# Fitting an antibody to a ferredoxin-type domain

This site asks one binding surface to satisfy several kinds of chemistry. Exposed nonpolar side chains lie among acidic and basic groups, and any polar group that a binder takes out of water needs a new partner. The target is a 4Fe-4S ferredoxin-type domain-containing protein from Candidatus Schekmanbacteria, and the binder is an antibody Fv.

Target sequence: MEAIPVKQTQIAILEDNCVGCGECVKYCPMSVFEVVNRKAVPIDQDICLECGTCIRNCPEKAIRIAGLDEEGITIKEQSHITH

Starting heavy and light chains: VH: QVQLPESGPRLVKPSETLSLTCSVSGESSLFRRYNWTWIRQHPGKGLEWIGNIIGSEFTNYSPSLKTRLTISIDTSKNQFYLRLNSATAADTAVYYCARKGGERRRKRGHYYGTVVWGQGTTVTVSS VL: DIVMTQSPLSLPVTPGEPASISCRSSQSLLVYNGYTFVDWYLQKPGQSPQLLIYLNSYRASGVPDRFSGSGSGTYFTLKISRVEAEDVGVYYCMQKLYIPHTFGQGTKVEIK

The two are predicted to dock like this:
């Protein structure tokens, strides 16, 4: 049985921007997010595969992921540096 | 073991509402954590994703069905529902419910892909 | 919508021989982190579909190691190294990167 290694993905929610619309919940293929008290919360950051879908679909641009730019695209130099 | 029996009328008249229930057994009420999905299969054809509900309230609908489709969930009854208004013969299909991923069960930094399917229920839309 | 196109649509096989099914997407499914959001399902006769391969190359629980998935971009392949009689049914690829999620049209595998 094979499994995907999980990462310690750093996800930040800009709470002043977030309106709790749930687009990140709807579009995340790994179900990383919930909405709690009208704000997005990354509840499973370590299963995030850094696809950037949530960033691209957030209408309030409230999501930042380390290693991804504001369009949810991998920042090439960071993703390739140490290995 | 989780089971997802689908139920509802097997015959629906044109223009009426197709309504199905997916009952969830053998699992806790952590519905917020799962992607609860409806998929259908037309006679002699392949599978068609029709929509889902995640976080017990957020829905995605296939664009071709969006204007007629409602997916909802009742966590107190461990059920989720499909309503498809203004049914036509083109809606005749086997309807499946499925539970996709979303569990917080991680094993030493690993994720295991999982999907649980219902047995399917045939709905015929005919006069 | 992303169209997933399978080939062949019908695949008669002899037990013990290898089989290969391809799936092509109408747009690139490339994610620069190396993960590919394509799953493979098998629907055996009279049964609900079951997950075989998730994220392109990972076998689901209980799936024999004769099944493997590979590919990237727009082209994906499911291989069965030695077909067994129990492997008959219809195989579907599915992409789950974009909403709506979309299936290929299916490949019917049957004993010839």
């Amino acid at each position: 049985m094979e499994a995907i290694p999980v990462k310690q993905t750093q996800i930040a929610i800009l709470e002043d921007n977030c309106v709790g619309c749930g687009e990140c919940v709807k579009y995340c293929p790994m179900s990383v997010f919930e909405v709690v008290n009208r704000k997005a919360v990354p509840i499973d950051q370590d299963i995030c595969l850094e696809c950037g879908t949530c960033i691209r679909n957030c209408p309030e641009k409230a999501i930042r992921i380390a290693g991804l730019d504001e369009e949810g695209i991998t920042i090439k130099e960071q993703s390739h540096i140490t290995h | 073991q989780v089971q997802l029996p689908e139920s509802g009328p097997r015959l629906v008249k044109p223009s009426e509402t197709l309504s199905l229930t997916c009952s969830v057994s053998g699992e806790s009420s952590l519905f917020r954590r799962y992607n609860w999905t409806w998929i259908r299969q037309h006679p002699g054809k392949g599978l068609e994703w029709i929509g889902n509900i995640i976080g017990s309230e957020f829905t995605n609908y296939s664009p071709s069905l969006k204007t007629r489709l409602t997916i909802s969930i009742d966590t107190s009854k461990n059920q989720f529902y499909l309503r498809l208004n203004s049914a036509t013969a083109a809606d005749t299909a086997v309807y499946y419910c499925a539970r996709k991923g979303g569990e917080r069960r991680r094993k030493r930094g690993h994720y295991y892909g999982t999907v649980v399917w219902g047995q399917g229920t045939t709905v015929t839309v005919s006069s | 919508d992303i169209v997933m196109t399978q080939s062949p649509l019908s695949l008669p096989v002899t037990p013990g021989e290898p089989a290969s099914i391809s799936c092509r997407s109408s747009q690139s499914l490339l994610v620069y982190n190396g993960y590919t959001f394509v799953d493979w399902y098998l629907q055996k006769p009279g049964q609900s579909p079951q997950l075989l391969i998730y994220l392109n190359s990972y076998r689901a629980s209980g799936v024999p190691d004769r099944f493997s998935g590979s590919g990237s971009g727009t082209y994906f392949t499911l291989k069965i190294s030695r077909v067994e009689a129990e492997d008959v049914g219809v195989y579907y690829c599915m992409q789950k990167l974009y909403i709506p999620h979309t299936f290929g049209q299916g490949t019917k595998v049957e004993i010839k």

Numbering is sequential along each chain and follows no antibody convention. All structures and binding effects here are model predictions, not experimental findings.

At the start, heavy CDR-H1 reaches target E34 and I43, CDR-H2 covers target V25 and K26, and CDR-H3 runs beside the target's N-terminal segment. The light chain meets that segment too, along with target P29, M30, L49 and C51. Each round modifies the parent sequence, meaning the best design so far.

## Round 1: light I99E

With light I99E, the predicted association with the target deteriorates. Glutamate rests against target Y27 as isoleucine does, but a carboxylate is plausibly a poorer neighbor for that aromatic ring. The parent sequence stays.

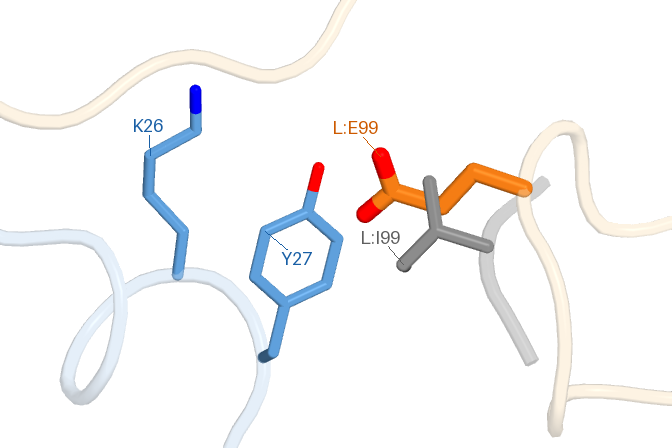
Light I99E beside target K26 and Y27, with the old side chain gray, the new one orange and target residues blue. Here and below, any dashes link polar atoms that lie close in one sampled model; the description keeps to bonds found in a majority of the models.

## Round 2: heavy Y111F, light Y32R and light S57K

This variant's computed affinity is higher than the parent's. Heavy 111 loses its backbone hydrogen bond with target I4 and its packing against target M30 and I47. Light 32 leaves target I73 and only grazes target L49 and T74, while light K57 brushes target E2, which the serine does not steadily reach.

Elsewhere, light L97 gains contact with target C51, and light N33 loses its hydrogen bond to the target L49 backbone. These contacts do not explain the improvement. All three replacements enter the parent sequence.

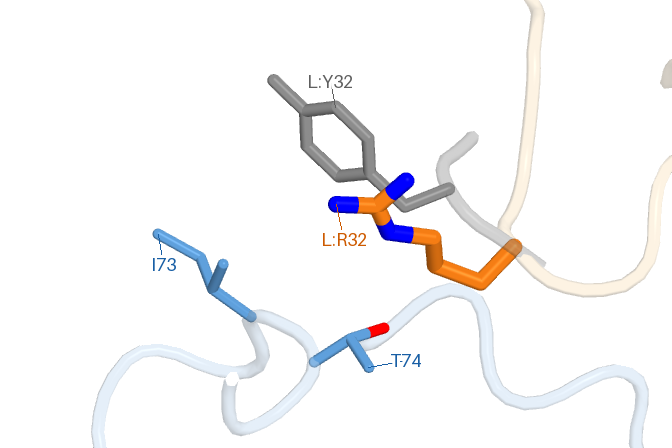
Light Y32R near target I73 and T74.

## Round 3: light F37Y

As for light F37Y, the binder ends up binding far worse in the prediction. The phenylalanine sits among target P29, M30, L49 and C51. The variant cannot be placed reliably, but one inference is that this nonpolar patch offers the added hydroxyl neither room nor a partner. Phenylalanine stays.

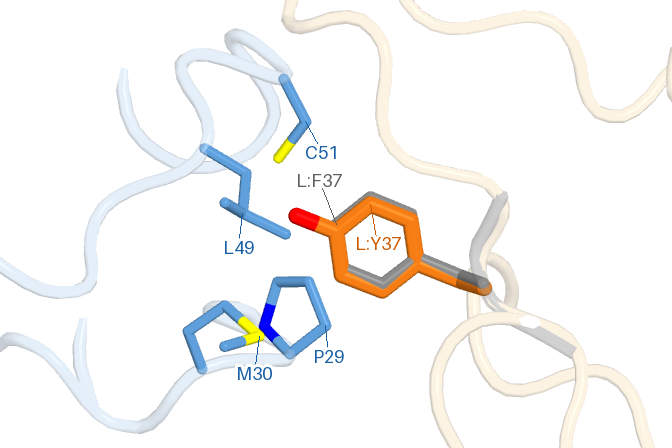
Light F37Y laid onto the parent's pose, with target P29, M30, L49 and C51.

## Round 4: heavy N60F and light Y35L

Adding heavy N60F and light Y35L is expected to make binding much weaker. In the parent, heavy N60 lies against target K26 and hydrogen-bonds to its backbone, while light Y35 covers target I4 and L49. The variant's geometry is uncertain. A phenylalanine side chain cannot supply that bond and leucine offers less surface, so either could contribute. Neither is kept.

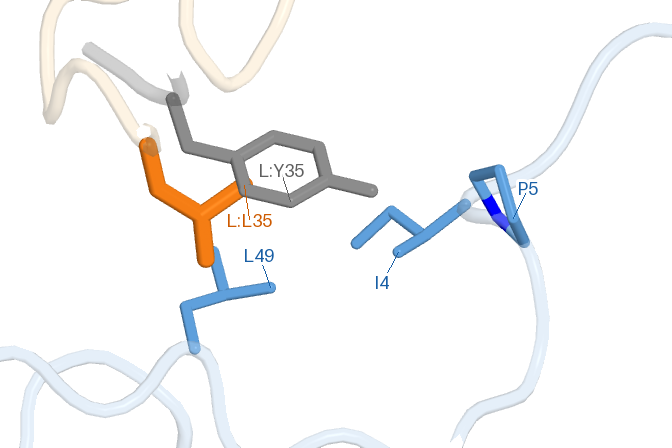
Light Y35L laid onto the parent's pose, with target I4, P5 and L49.

## Round 5: heavy R33Y, light V31M and light L55S

Relative to the parent sequence, this set is predicted to be highly detrimental to binding. The parent's heavy R33 forms a salt bridge with target D44, light V31 touches target C51, and light L55 meets target I4, M30 and L49. No dependable arrangement emerges for the variant, so lost charge, added bulk and lost nonpolar surface all remain possible causes. The set is dropped.

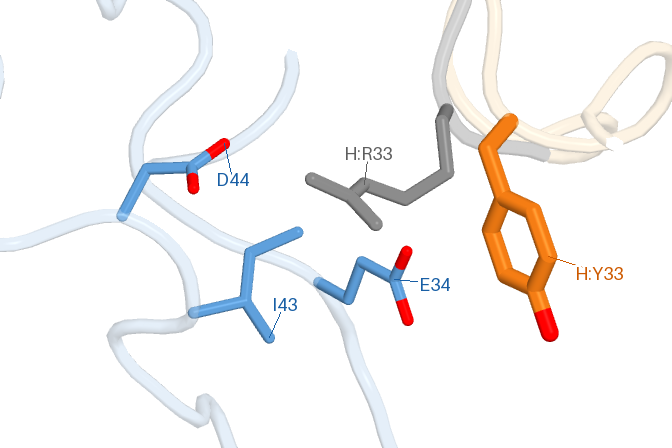
Heavy R33Y laid onto the parent's pose, with target E34, I43 and D44.

## Round 6: heavy G102H

With heavy G102H, the modelled association improves greatly. Glycine at this CDR-H3 position has no lasting contact, whereas histidine settles against target M30 and I47. Farther along the loop, heavy G109 and F111 gain backbone hydrogen bonds with target V6 and I4, respectively. The ring may fill a gap and help seat the loop.

Some contacts lapse: heavy F58 with target C21, heavy T59 with target K26, and light L55 with target I4. The replacement joins the parent sequence.

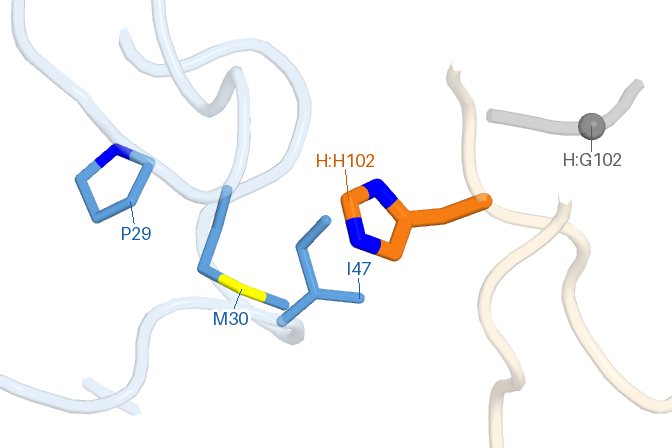
Heavy G102H with target P29, M30 and I47, the old binder laid onto the new pose.

## Round 7: light Y35K

The light Y35K variant's predicted affinity is lower than the parent's. Both side chains lean on target L49 from CDR-L1, so no lost partner explains the decline. A flat ring may cover leucine better than a flexible, charged chain does. Tyrosine stays.

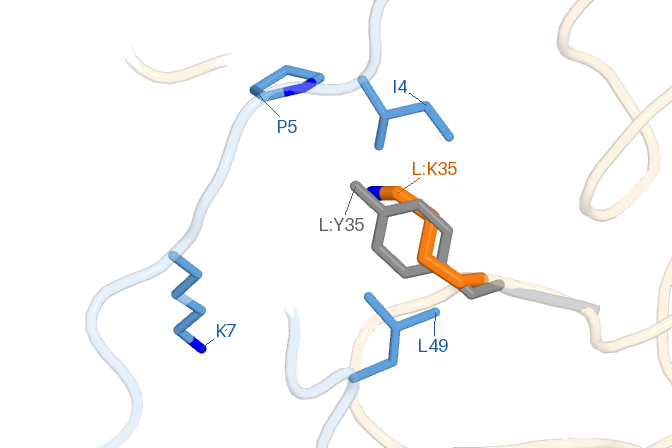
Light Y35K near target I4, P5, K7 and L49.

## Round 8: heavy I54D and heavy R104G

As for heavy I54D with R104G, the binder is computed to bind far worse. In the parent, heavy I54 rests on target V25 and K26, and heavy R104 forms salt bridges with target D44 and D46. The variant's placement is unresolved. Putting a charge beside valine and removing the acids' partner could each be costly. Both replacements are discarded.

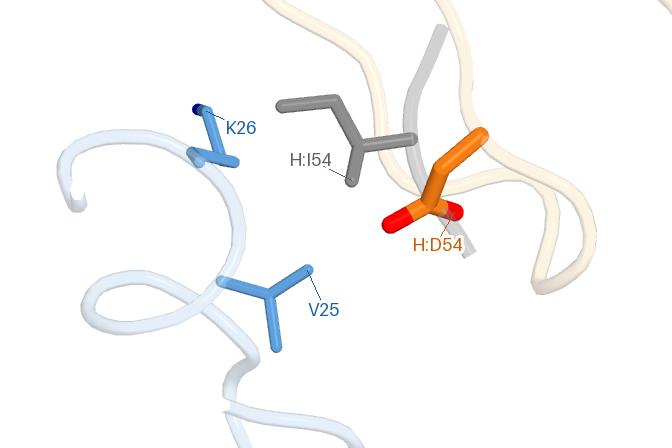
Heavy I54D laid onto the parent's pose, with target V25 and K26.

## Round 9: light K96R

Adding light K96R leaves predicted binding about the same. Lysine in CDR-L3 only skims target P29, while arginine hydrogen-bonds to its backbone. The new bond may merely repay the cost of displacing water. The parent sequence keeps lysine.

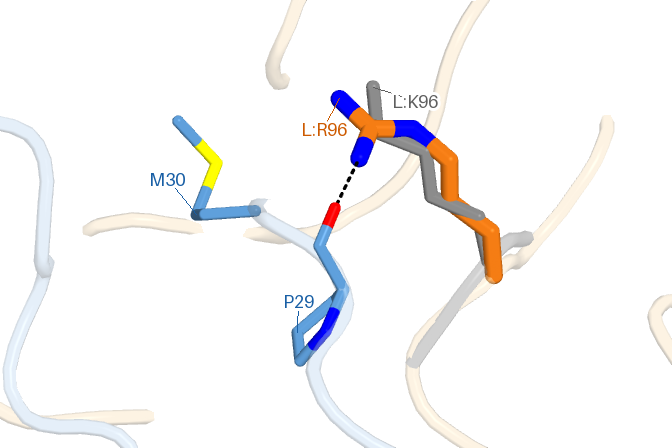
Light K96R beside target P29 and M30.

## Round 10: heavy R104S and light R32K

Together, heavy R104S and light R32K are predicted to be detrimental to binding. Serine loses the salt bridges to target D44 and D46. At light 32, lysine preserves the salt bridge that arginine now makes with target E50, but gives up target T74. The loss of heavy R104 is a plausible cause, as in round 8, though neither round isolates it. The parent is unchanged.

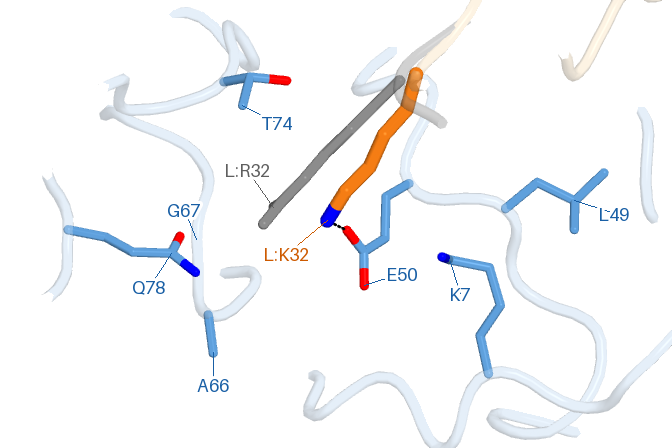
Light R32K amid target residues including L49, E50 and T74.

## Round 11: heavy G109R and heavy G113L

With heavy G109R and G113L, the computed association improves. Arginine keeps glycine's backbone hydrogen bond with target V6, and leucine reaches target M30 from a previously unengaged position, while heavy H102 lets go of that methionine. Heavy R33 gains a salt bridge with target D44, heavy R105 meets target M1, and heavy F111 meets target P5.

Added packing and a less flexible CDR-H3 may both help, but the credit cannot be divided. Both replacements are carried forward.

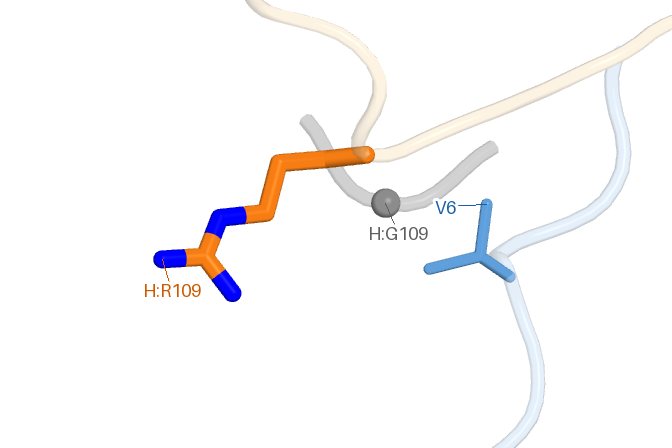
Heavy G109R beside target V6.

## Round 12: heavy L113P and light I99V

This variant's modelled affinity is lower than the parent's. Proline loses leucine's contact with target M30, which heavy H102 takes up again. Light V99 still touches target Y27, with a smaller side chain, and light Y35 loses its packing and hydrogen bond with target K7. Reduced nonpolar coverage or a loop distorted by proline could be responsible. Neither replacement is kept.

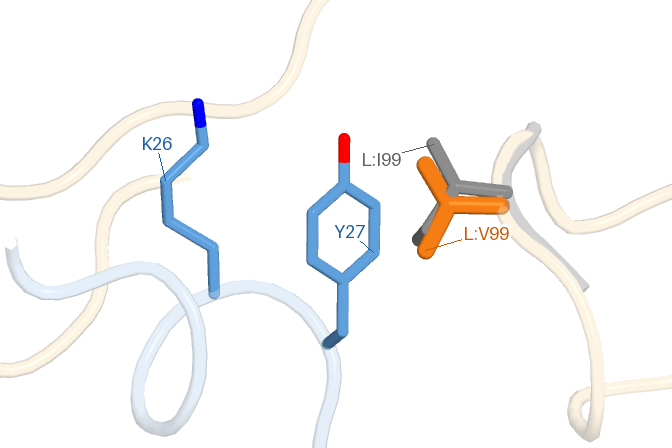
Light I99V beside target K26 and Y27.

## Round 13: heavy R32S and heavy R109Q

As for heavy R32S with R109Q, the binder is predicted to bind about as well as before. Serine gives up the salt bridge with target E34 and the hydrogen bond to the target V35 backbone, leaving only a glancing contact with E34. Glutamine retains the backbone bond with target V6. Neither arginine side chain appears essential, unless the effects cancel. The parent sequence stands.

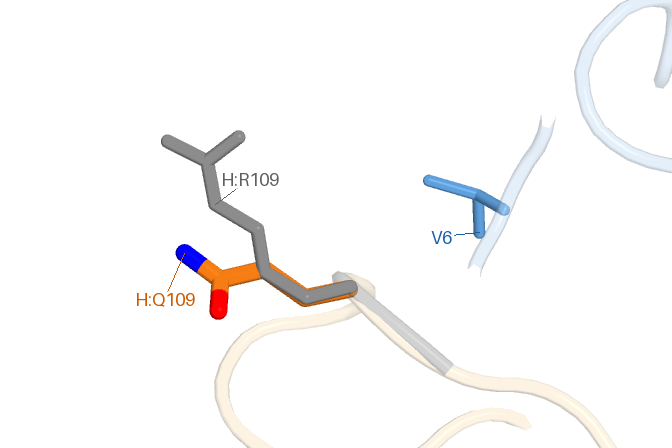
Heavy R109Q beside target V6.

## Round 14: heavy N60D, heavy H110F and light S61E

Adding these replacements is expected to make binding weaker. Heavy 110 still lies along target A3, I4 and P5, and light 61 still touches target M1. Heavy D60 stays against target K26 but loses the hydrogen bond to its backbone, consistent with aspartate lacking asparagine's donor group. That loss is a candidate cause, untested alone. The set is dropped.

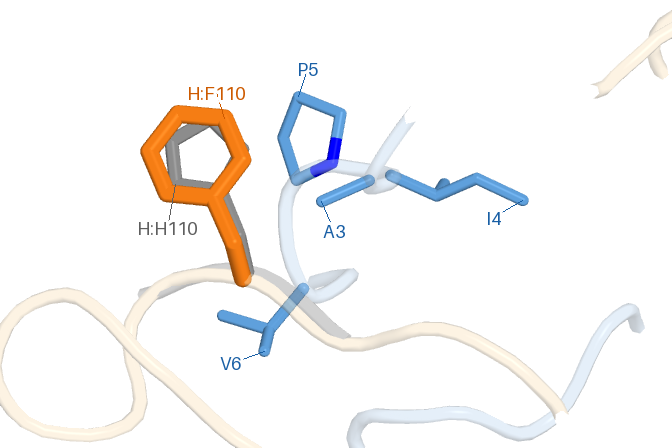
Heavy H110F along target A3, I4, P5 and V6.

## Round 15: light R59Y

Relative to the parent sequence, light R59Y is computed to be detrimental to binding. This CDR-L2 arginine holds target E2 through a salt bridge, packing and backbone hydrogen bonds. Tyrosine scarcely reaches target M1 and E2, and heavy R105 also loses target M1. The charge pair probably helps position the target's N-terminus. Arginine stays.

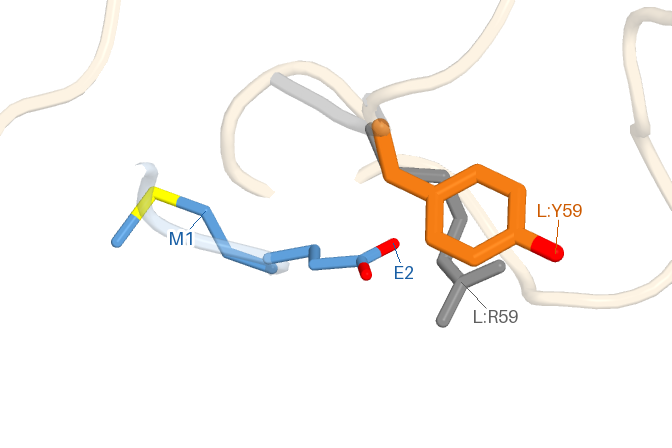
Light R59Y beside target M1 and E2.

## Round 16: heavy F58L and light L97Y

With heavy F58L and light L97Y, the predicted association deteriorates sharply. Heavy 58 keeps target G22, V25 and V35 but loses K26. Light 97 trades target C51 for packing against target P29 and a hydrogen bond to target T53.

The changes spread: heavy I54, R32 and R33 lose contacts with target K26, V35 and I43, respectively. New contacts, including a hydrogen bond from heavy H102 to target D44, suggest a shifted fit that does not repay these losses. Neither replacement is retained.

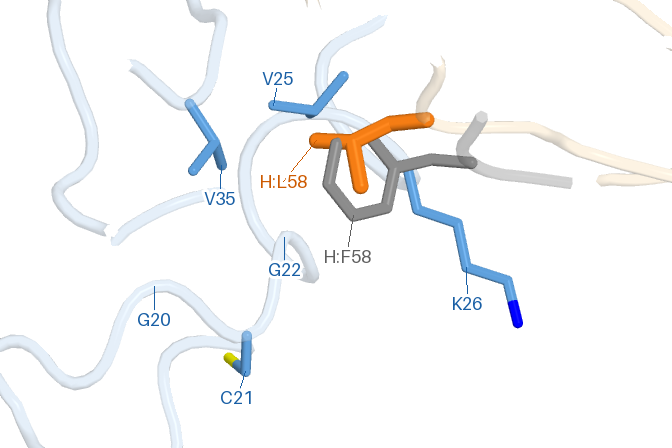
Heavy F58L among target G20, C21, G22, V25, K26 and V35.

## Round 17: heavy R32S, heavy H102V and light Y35I

This variant's expected affinity is lower than the parent's. Heavy S32 loses target E34 and V35, while heavy V102 preserves contact with target I47. Light I35 keeps target L49 but loses I4 and K7, including the hydrogen bond to K7. Light R32 gains a hydrogen bond to the target G67 backbone. Since round 13 tolerates heavy R32S, the missing rings are the likelier cause. The parent remains.

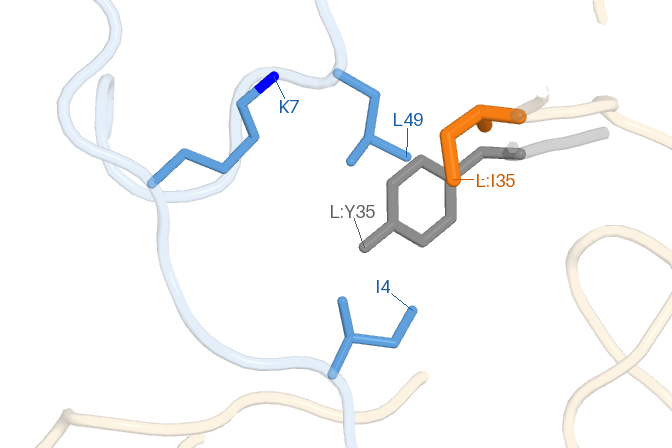
Light Y35I near target I4, K7 and L49.

## Round 18: heavy Y112F

As for heavy Y112F, modelled binding ends up about the same. Either ring lies against target M1 and A3, which suggests that the hydroxyl contributes little. The parent sequence keeps tyrosine.

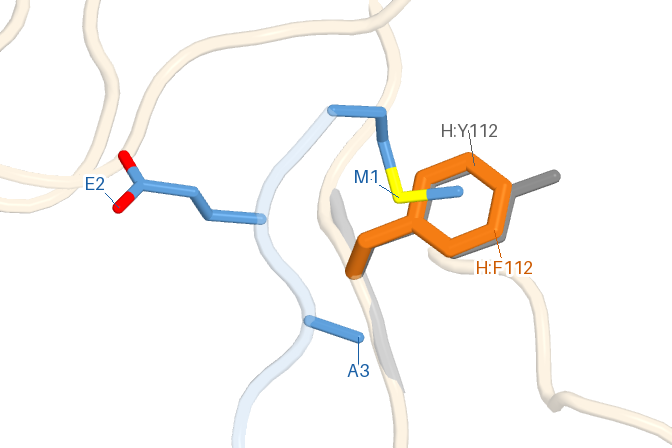
Heavy Y112F beside target M1, E2 and A3.

## The resulting design

The best design is the one from round 11, carrying heavy G102H, G109R, Y111F and G113L with light Y32R and S57K. It is predicted to bind far better than the starting design, and its interface is modelled with confidence.

Final heavy and light chains: VH: QVQLPESGPRLVKPSETLSLTCSVSGESSLFRRYNWTWIRQHPGKGLEWIGNIIGSEFTNYSPSLKTRLTISIDTSKNQFYLRLNSATAADTAVYYCARKGHERRRKRRHFYLTVVWGQGTTVTVSS VL: DIVMTQSPLSLPVTPGEPASISCRSSQSLLVRNGYTFVDWYLQKPGQSPQLLIYLNKYRASGVPDRFSGSGSGTYFTLKISRVEAEDVGVYYCMQKLYIPHTFGQGTKVEIK

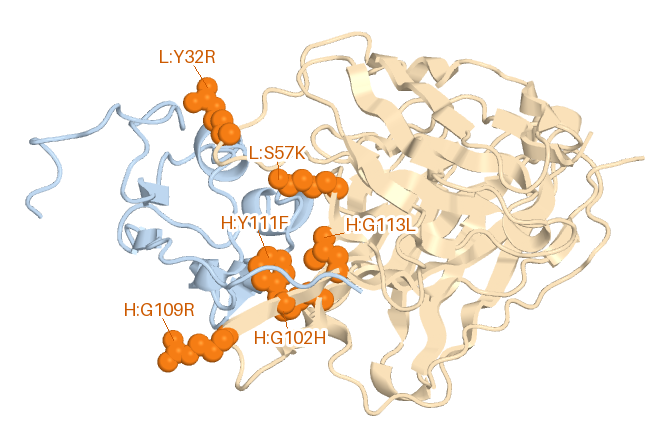
The whole final complex, with the target pale blue, the binder pale orange and side chains that differ from the start as orange spheres.

## What this target wants from a binder

The predictions favor a CDR-H3 that pairs its backbone with target I4 and V6 while its side chains cover target M30 and I47. Histidine in place of glycine at heavy 102 is the clearest single gain. Heavy F111 and L113 share that patch, although each arrives with other replacements.

On the light chain, single replacements support phenylalanine at 37 against the nonpolar patch, tyrosine at 35 beside target L49, arginine at 59 for target E2, and nonpolar isoleucine at 99 against target Y27. Combined replacements suggest, less firmly, keeping hydrophobic heavy I54 and F58 around target V25 and K26, a hydrogen-bond donor at heavy 60, and arginine at heavy 104 facing target D44 and D46.

The predictions disfavor a hydroxyl at light 37, lysine at light 35, glutamate at light 99, and loss of the charge pair with target E2. Conservative changes at light 96 and heavy 112 are tolerated, and an extra hydrogen bond alone need not improve predicted binding.